# Side-chain replacements in a nanobody against a DUF306 protein

The target is a DUF306 domain-containing protein from Nonlabens: MKTFVSIFLVGFLLISLNSCDETRQVLNTGSRVELNGSYNVTQLNGTTVNNNQTINFNGLGKTVSGNAGCNTYNASFTIETYQLTIGDVALTRKSCPDMKAENDFLAALDKVTSYQKTDGTLNLLDANNNIVIKAAAAN

The starting binder is a nanobody, numbered sequentially along its chain: QVQLVETGGGLVQPGGSLRLSCTASGFTGKLNLTTWYRQAPGKQRELVAVINSSESYINYTDSVRGRFTISRDNTKNMVYLQMNSLKPEDTAVYYCNVPSSNSWGQGTQVTVSS

The two are predicted to dock like this:
Amino acid sequence: MKTFVSIFLVGFLLISLNSCDETRQVLNTGSRVELNGSYNVTQLNGTTVNNNQTINFNGLGKTVSGNAGCNTYNASFTIETYQLTIGDVALTRKSCPDMKAENDFLAALDKVTSYQKTDGTLNLLDANNNIVIKAAAAN
Amino acid sequence: QVQLVETGGGLVQPGGSLRLSCTASGFTGKLNLTTWYRQAPGKQRELVAVINSSESYINYTDSVRGRFTISRDNTKNMVYLQMNSLKPEDTAVYYCNVPSSNSWGQGTQVTVSS
Repeated sequence: MKTFVSIFLVGFLLISLNSCDETRQVLNTGSRVELNGSYNVTQLNGTTVNNNQTINFNGLGKTVSGNAGCNTYNASFTIETYQLTIGDVALTRKSCPDMKAENDFLAALDKVTSYQKTDGTLNLLDANNNIVIKAAAAN
Repeated sequence: QVQLVETGGGLVQPGGSLRLSCTASGFTGKLNLTTWYRQAPGKQRELVAVINSSESYINYTDSVRGRFTISRDNTKNMVYLQMNSLKPEDTAVYYCNVPSSNSWGQGTQVTVSS
């Protein structure tokens, strides 16, 4: 009777150790999903775009910047538990012939509340988990 | 739930002025970006003006530049569109939009006719 219980306890301890390591790896992987790097915008609200729009995250400085289509922009950002908050966006003040592309990008950016990052693709999501911006990592 | 309420539309003669207002109901949060759109009968909704919360970015579509002025009062959670020198071509339903709340109002009718 005690030998069977001892085997079960040892097996349970090994499973617990492995679960802690896997949980630690998952938590560390989740904690390491930080926003840093340069991205080229490929979709806005599910529509493919080619407007030369970029998103550059500085994960240490907590800033996001890029080209909105005509003007360059910058803002602060914060991340808490995979929720992304983008602060007020400051832009240059160029007059542009077609401000629709820039406004569509800025409007999408203003909806962002979270993100997903997979294999060189960055998805920025709204509060309903719709992808409002899809972007590819820049080389 | 956030509701956006547009007010200030009406019937006005060419050359007249109107001031549109956009207020948030049930939301006291920060307005990061607010955009005015308009939709004339049989046309696509078009962008008119945009403002950010700090007023560091303000832009207009070319057809209204110099005639319309967007402004805001953050203490009242209000965004305004002052529309001067109105033309029949400005006749439309005007909507405000706050993308961060994914919210649109019902719109306010502006009719410019003699």

All structures and binding effects here are computed rather than measured, and may be mistaken.

## Trial 1: T35N/S56D/Y57D

The binder's T35, in CDR1, grazes target N103. In CDR2, S56 skims the target loop from D88 to R93, while Y57 rests against target L91 and L106 and hydrogen-bonds to E102.

Introducing T35N/S56D/Y57D is predicted to decrease affinity greatly, and no reliable pose emerges. Losing the ring and adding negative charge near acidic target residues are plausible causes, but the replacements cannot be judged separately.

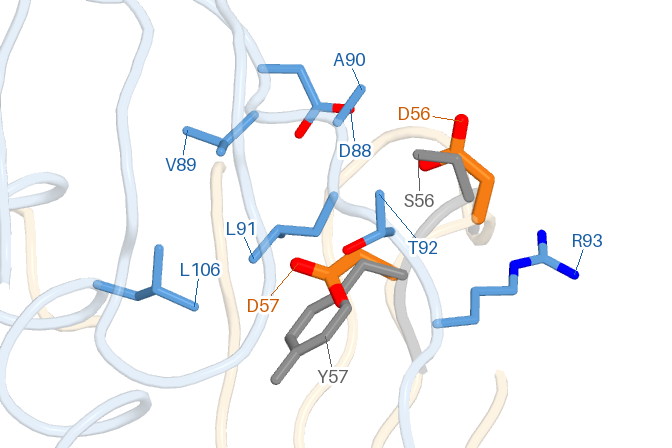
Y57D and S56D laid onto the earlier pose near target D88, L91, R93 and L106, with old side chains gray, new ones orange and target residues blue. Each close-up shows one of several predicted models, with close polar atoms joined by dashes; some don't hold up in repeat predictions, and the text doesn't count them.

## Trial 2: L31I

The binder's L31, in CDR1, makes no consistent contact with the target.

With L31I, predicted engagement is reduced relative to the running best, still the starting design. The binding pose becomes uncertain. Contacts do not explain this, though isoleucine's branching near the backbone may constrain the loop.

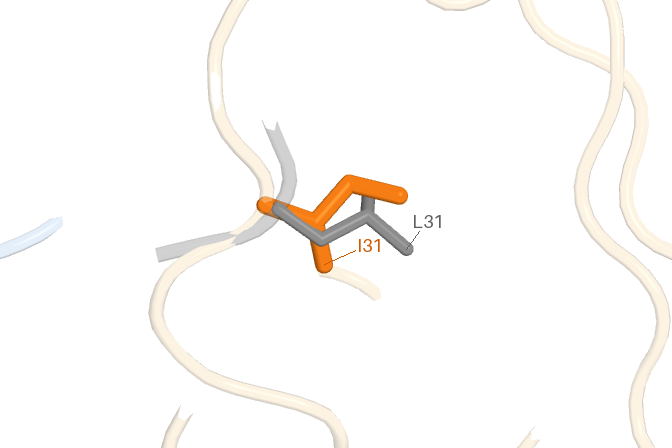
L31I, with no target residue close enough to draw.

## Trial 3: S53Y

In CDR2, the binder's S53 hydrogen-bonds to target D88 through both its backbone and its hydroxyl.

The S53Y variant's predicted engagement fades, with no dependable pose. An aromatic ring may be too bulky so close to the target loop.

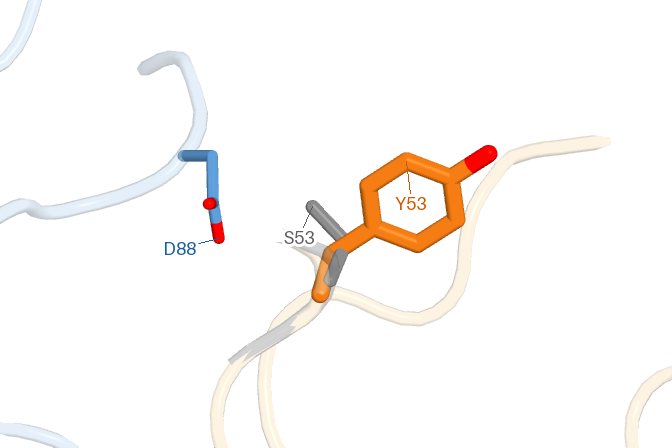
S53Y beside target D88.

## Trial 4: S53G

This replacement removes the same serine's side chain, and with it the hydroxyl that bonds to target D88.

Introducing S53G increases predicted affinity, making this the running best. G53 keeps the backbone hydrogen bond to D88. The hydroxyl appears dispensable, and a smaller residue may let CDR2 settle more comfortably against the target.

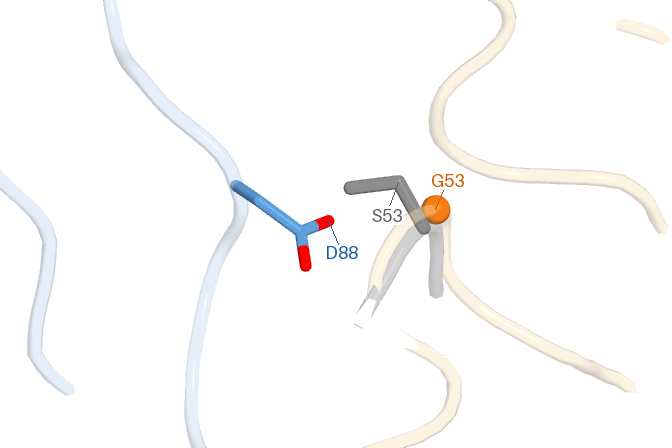
S53G beside target D88.

## Trial 5: Y57D/P99E/N102Q

The binder's Y57 contacts target L91, L106 and E102. In CDR3, P99 lies against target A107 and K111, and N102 brushes target K111, D126 and N128.

The predicted effect of Y57D/P99E/N102Q is a sharp drop in engagement, without a reliable pose. Exchanging two packing residues for acids probably sacrifices nonpolar contact. Y57D recurs from trial 1, which makes it a suspect without isolating it.

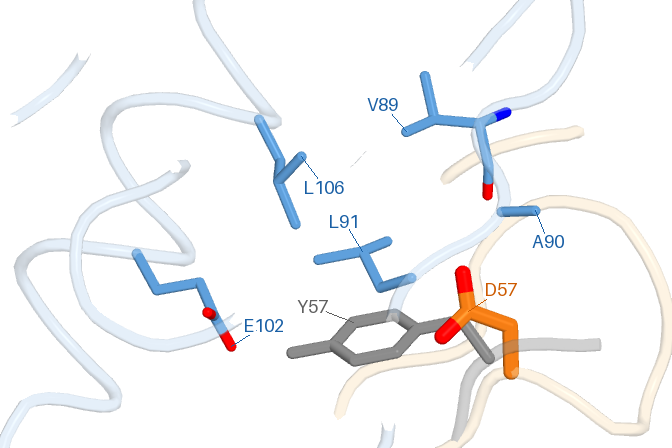
Y57D laid onto the earlier pose near target L91, E102 and L106.

## Trial 6: L33I/T35K/G53P/S56K

In CDR1, the binder's L33 nestles against target L106 and D110, its backbone hydrogen-bonding to D110, and T35 grazes target N103. In CDR2, G53 bonds to target D88 through its backbone, and S56 skims the same loop.

The L33I/T35K/G53P/S56K variant's predicted engagement fades steeply, and its placement is uncertain. Proline has no backbone NH to offer D88, but the reshaped side chain at 33 or either lysine could also be responsible.

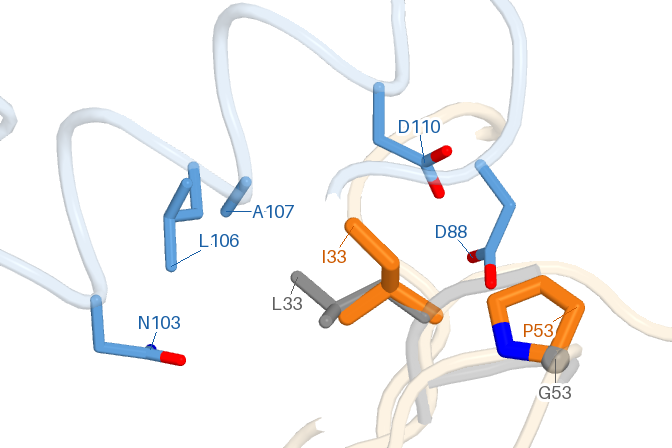
L33I and G53P laid onto the earlier pose near target D88, L106 and D110.

## Trial 7: N32Q

The binder's N32, in CDR1, makes only light contact with target D88 and D110.

Introducing N32Q lowers predicted affinity. Q32 additionally brushes target I86 and G87 but forms no firm interaction. Meanwhile, binder L33 loses its hydrogen bond and packing with D110, and binder N52 loses its bond to D88. The longer neutral amide seems to disturb its neighbours without compensation.

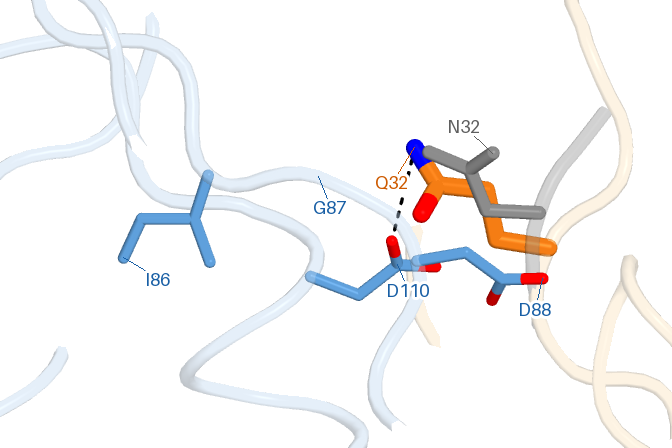
N32Q among target I86, G87, D88 and D110.

## Trial 8: V50F

The binder's V50, in CDR2, sits against M99 in a target helix.

With V50F, modelled engagement falls far below the running best. F50 lies against target N103 and L106 instead, and the hydrogen bonds from binder L33 to D110 and binder N52 to D88 disappear. The ring probably wedges the surfaces out of alignment.

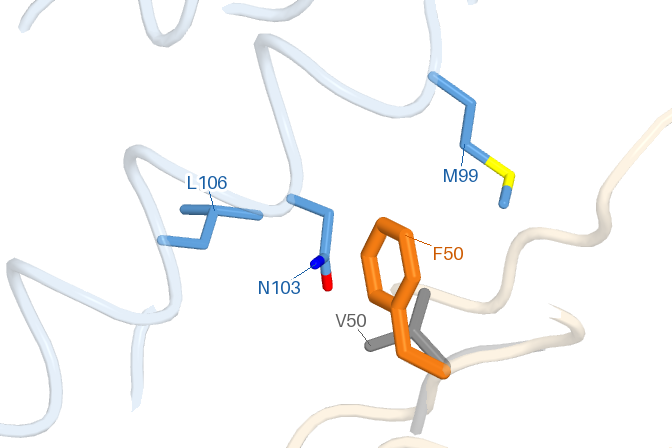
V50F near target M99, N103 and L106.

## Trial 9: N32R/E55G/I58T/S100A

The binder's N32 lightly touches target D88 and D110, while E55 and I58 in CDR2 have no lasting contacts. S100, in CDR3, presses against target D110 and bonds to it through its backbone.

The N32R/E55G/I58T/S100A variant's predicted engagement intensifies, and it becomes the running best. R32 lies against D110 and forms a salt bridge with it. G55 and T58 graze target R93, and A100 only brushes target D110 and K111. Binder L33 loses its backbone bond to D110. Adding a positive charge and removing a negative one plausibly suits this acidic patch, though no replacement can take sole credit.

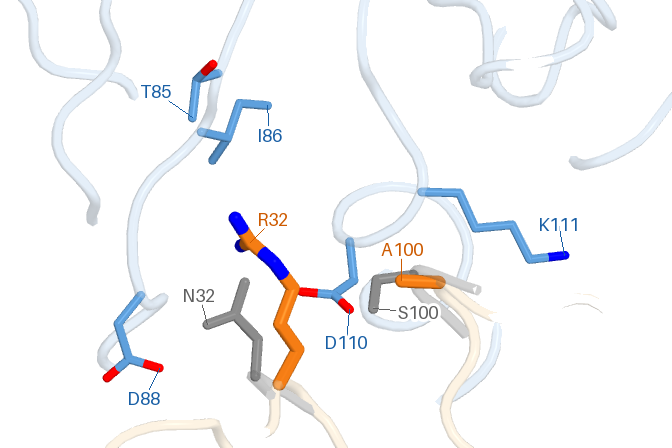
N32R and S100A near target I86, D88, D110 and K111.

## Trial 10: S56N

In the running best, the backbone of binder S56 hydrogen-bonds to target R93.

Introducing S56N is expected to weaken binding. N56 retains that bond, so the contacts leave the decline unexplained.

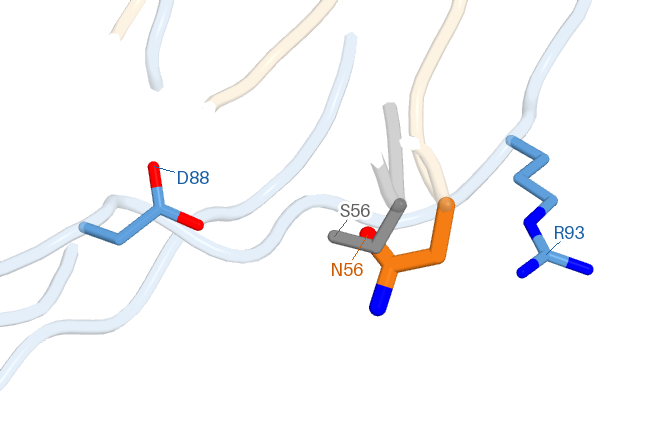
S56N near target D88 and R93.

## Trial 11: L31G

The binder's L31 still has no persistent partner on the target.

For L31G, predicted engagement is comparable to the running best, and the replacement is not carried forward. G31 also makes no steady contact, and binder R32 loses its packing against target D110. Leucine's bulk seems unnecessary, so the earlier result with isoleucine may reflect backbone preferences.

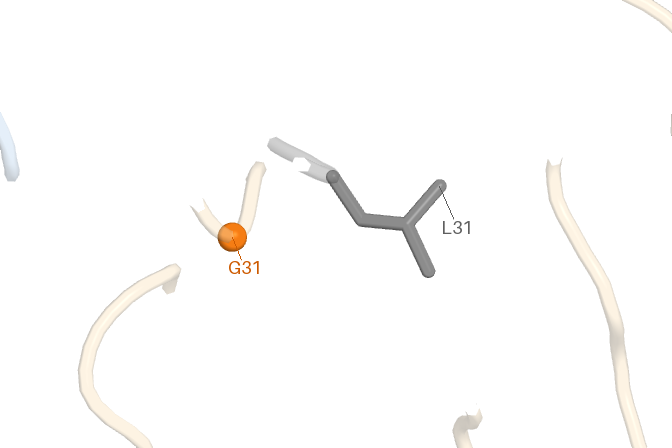
L31G, with no target residue within drawing range.

## Trial 12: K30S/G53A/S54Q

The binder's K30, in CDR1, has no regular target contact. In CDR2, G53 bonds to target D88 through its backbone, and S54 does so through both backbone and side chain.

The K30S/G53A/S54Q variant's predicted engagement strengthens, giving a new running best. S30 remains out of contact. A53 and Q54 both rest against D88, and Q54 hydrogen-bonds to its backbone. Binder R32 gains a salt bridge to D88 and a bond to the backbone of target G87, while binder L33 recovers its bond to D110. Together, the replacements may let arginine reach both aspartates.

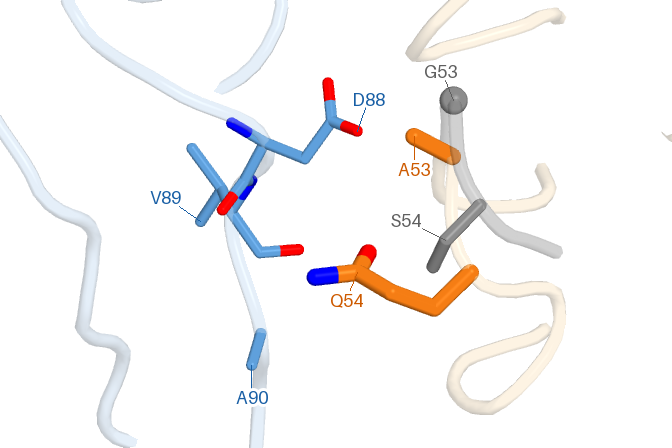
S54Q and G53A beside target D88, V89 and A90.

## Trial 13: Q54S

The binder's Q54 rests against target D88 and bonds to its backbone. This replacement restores the original serine.

Introducing Q54S decreases predicted affinity. S54 and the backbone of binder A53 hydrogen-bond to D88, but binder R32 loses its links to D88 and G87, and binder L33 its bond to D110. This isolates a contribution from glutamine, which may leave the D88 carboxylate free to pair with arginine.

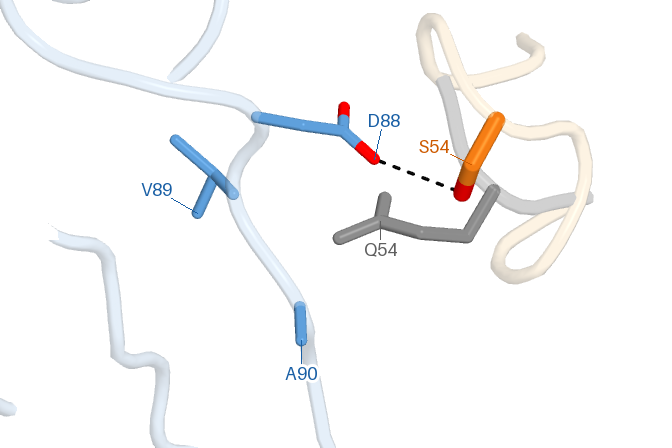
Q54S beside target D88, V89 and A90.

## Trial 14: G29S/R32N/Q54S

In CDR1, the binder's G29 has no steady contact, while R32 forms salt bridges with target D88 and D110 and bonds to the backbone of target I86 and G87. Binder Q54 rests against D88.

Under G29S/R32N/Q54S, computed engagement is greatly reduced. S29 finds no partner, N32 merely grazes D110, and S54 again bonds to D88. Binder A53 and A100 gain backbone bonds to D88 and D110, respectively, but binder L33 loses its bond to D110 and its packing on target A107. The drop exceeds that of Q54S alone, plausibly through losing arginine, although G29S may contribute.

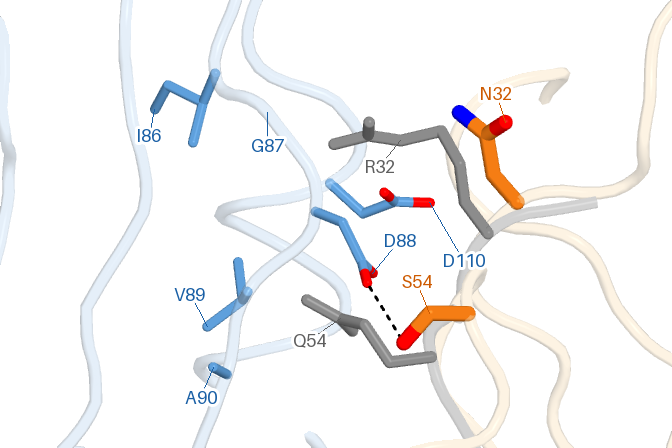
R32N and Q54S near target I86, G87, D88 and D110.

## Trial 15: A53R

The binder's A53 sets its methyl group against target D88.

The A53R variant's predicted engagement fades dramatically. R53 lies against D88 and forms a salt bridge with it, yet binder L33 loses its backbone bond to target D110. As with tyrosine, bulk is the likely problem here, and a complementary charge does not offset it.

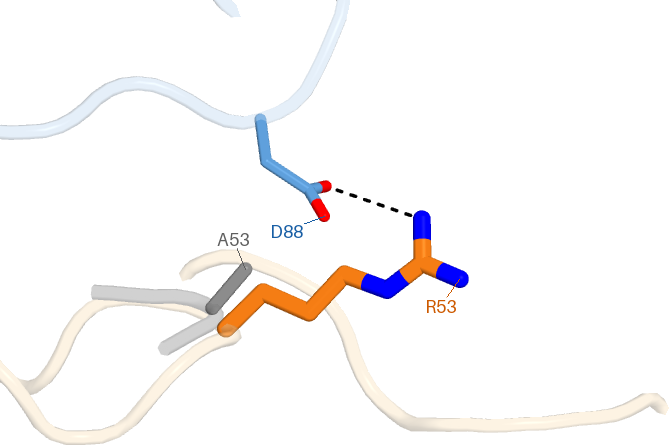
A53R beside target D88.

## Trial 16: R32G/T35D/Y57N

The binder's R32 spans target D88 and D110, T35 grazes target N103, and Y57 contacts target L91, L106 and E102.

Introducing R32G/T35D/Y57N is predicted to cut affinity severely, leaving no trustworthy pose. Both the arginine's charge and the tyrosine's ring are removed, and an acid is added, so the loss cannot be assigned to one change.

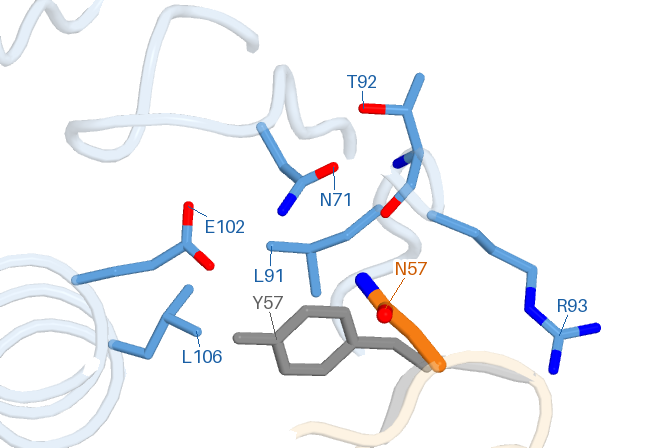
Y57N laid onto the earlier pose near target L91, R93, E102 and L106.

## The final design and what the target favors

The best design overall comes from trial 12: QVQLVETGGGLVQPGGSLRLSCTASGFTGSLRLTTWYRQAPGKQRELVAVINAQGSYTNYTDSVRGRFTISRDNTKNMVYLQMNSLKPEDTAVYYCNVPASNSWGQGTQVTVSS

It carries K30S/N32R/S53A/S54Q/E55G/I58T/S100A relative to the start. Its predicted binding is far better, and its interface is modelled with confidence.

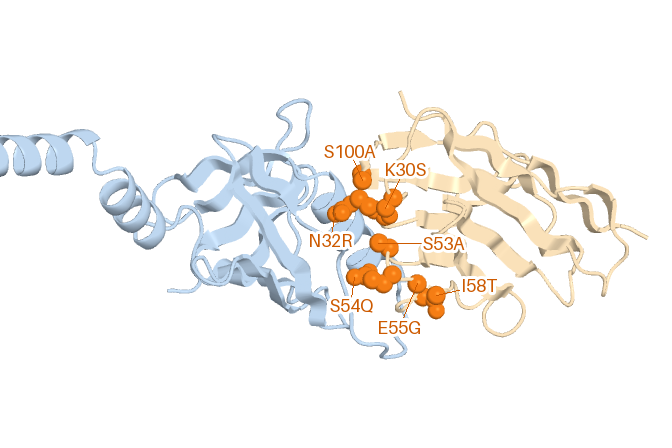
The final complex, with the target pale blue, the binder pale orange and side chains that differ from the start as orange spheres.

At the target's acidic patch, the predictions favor a long, positive side chain at binder position 32, where arginine reaches both D88 and D110. Glutamine at binder position 54 appears to support this arrangement. Position 53 suits a small residue, glycine or alanine, and serine is preferred over asparagine at 56, whose backbone bonds to target R93. Binder N52 also holds this loop through the backbone of target V89.

Along the target's helical surface, the favored design keeps largely nonpolar contacts. Binder L33 covers target L106 and A107, binder L47, V50 and N59 meet target M99, and binder P99 and A100 lie against target A107, D110 and K111. Binder Y57 combines packing on target L91 and L106 with a hydrogen bond to E102. Every variant lacking it fares far worse, though it is never replaced alone.

The predictions disfavor bulky residues at binder positions 50 and 53, isoleucine at 31 and glutamine at 32. They also suggest caution with added acids near this surface. A new salt bridge or hydrogen bond seems worthwhile only when the rest of the interface can accommodate it.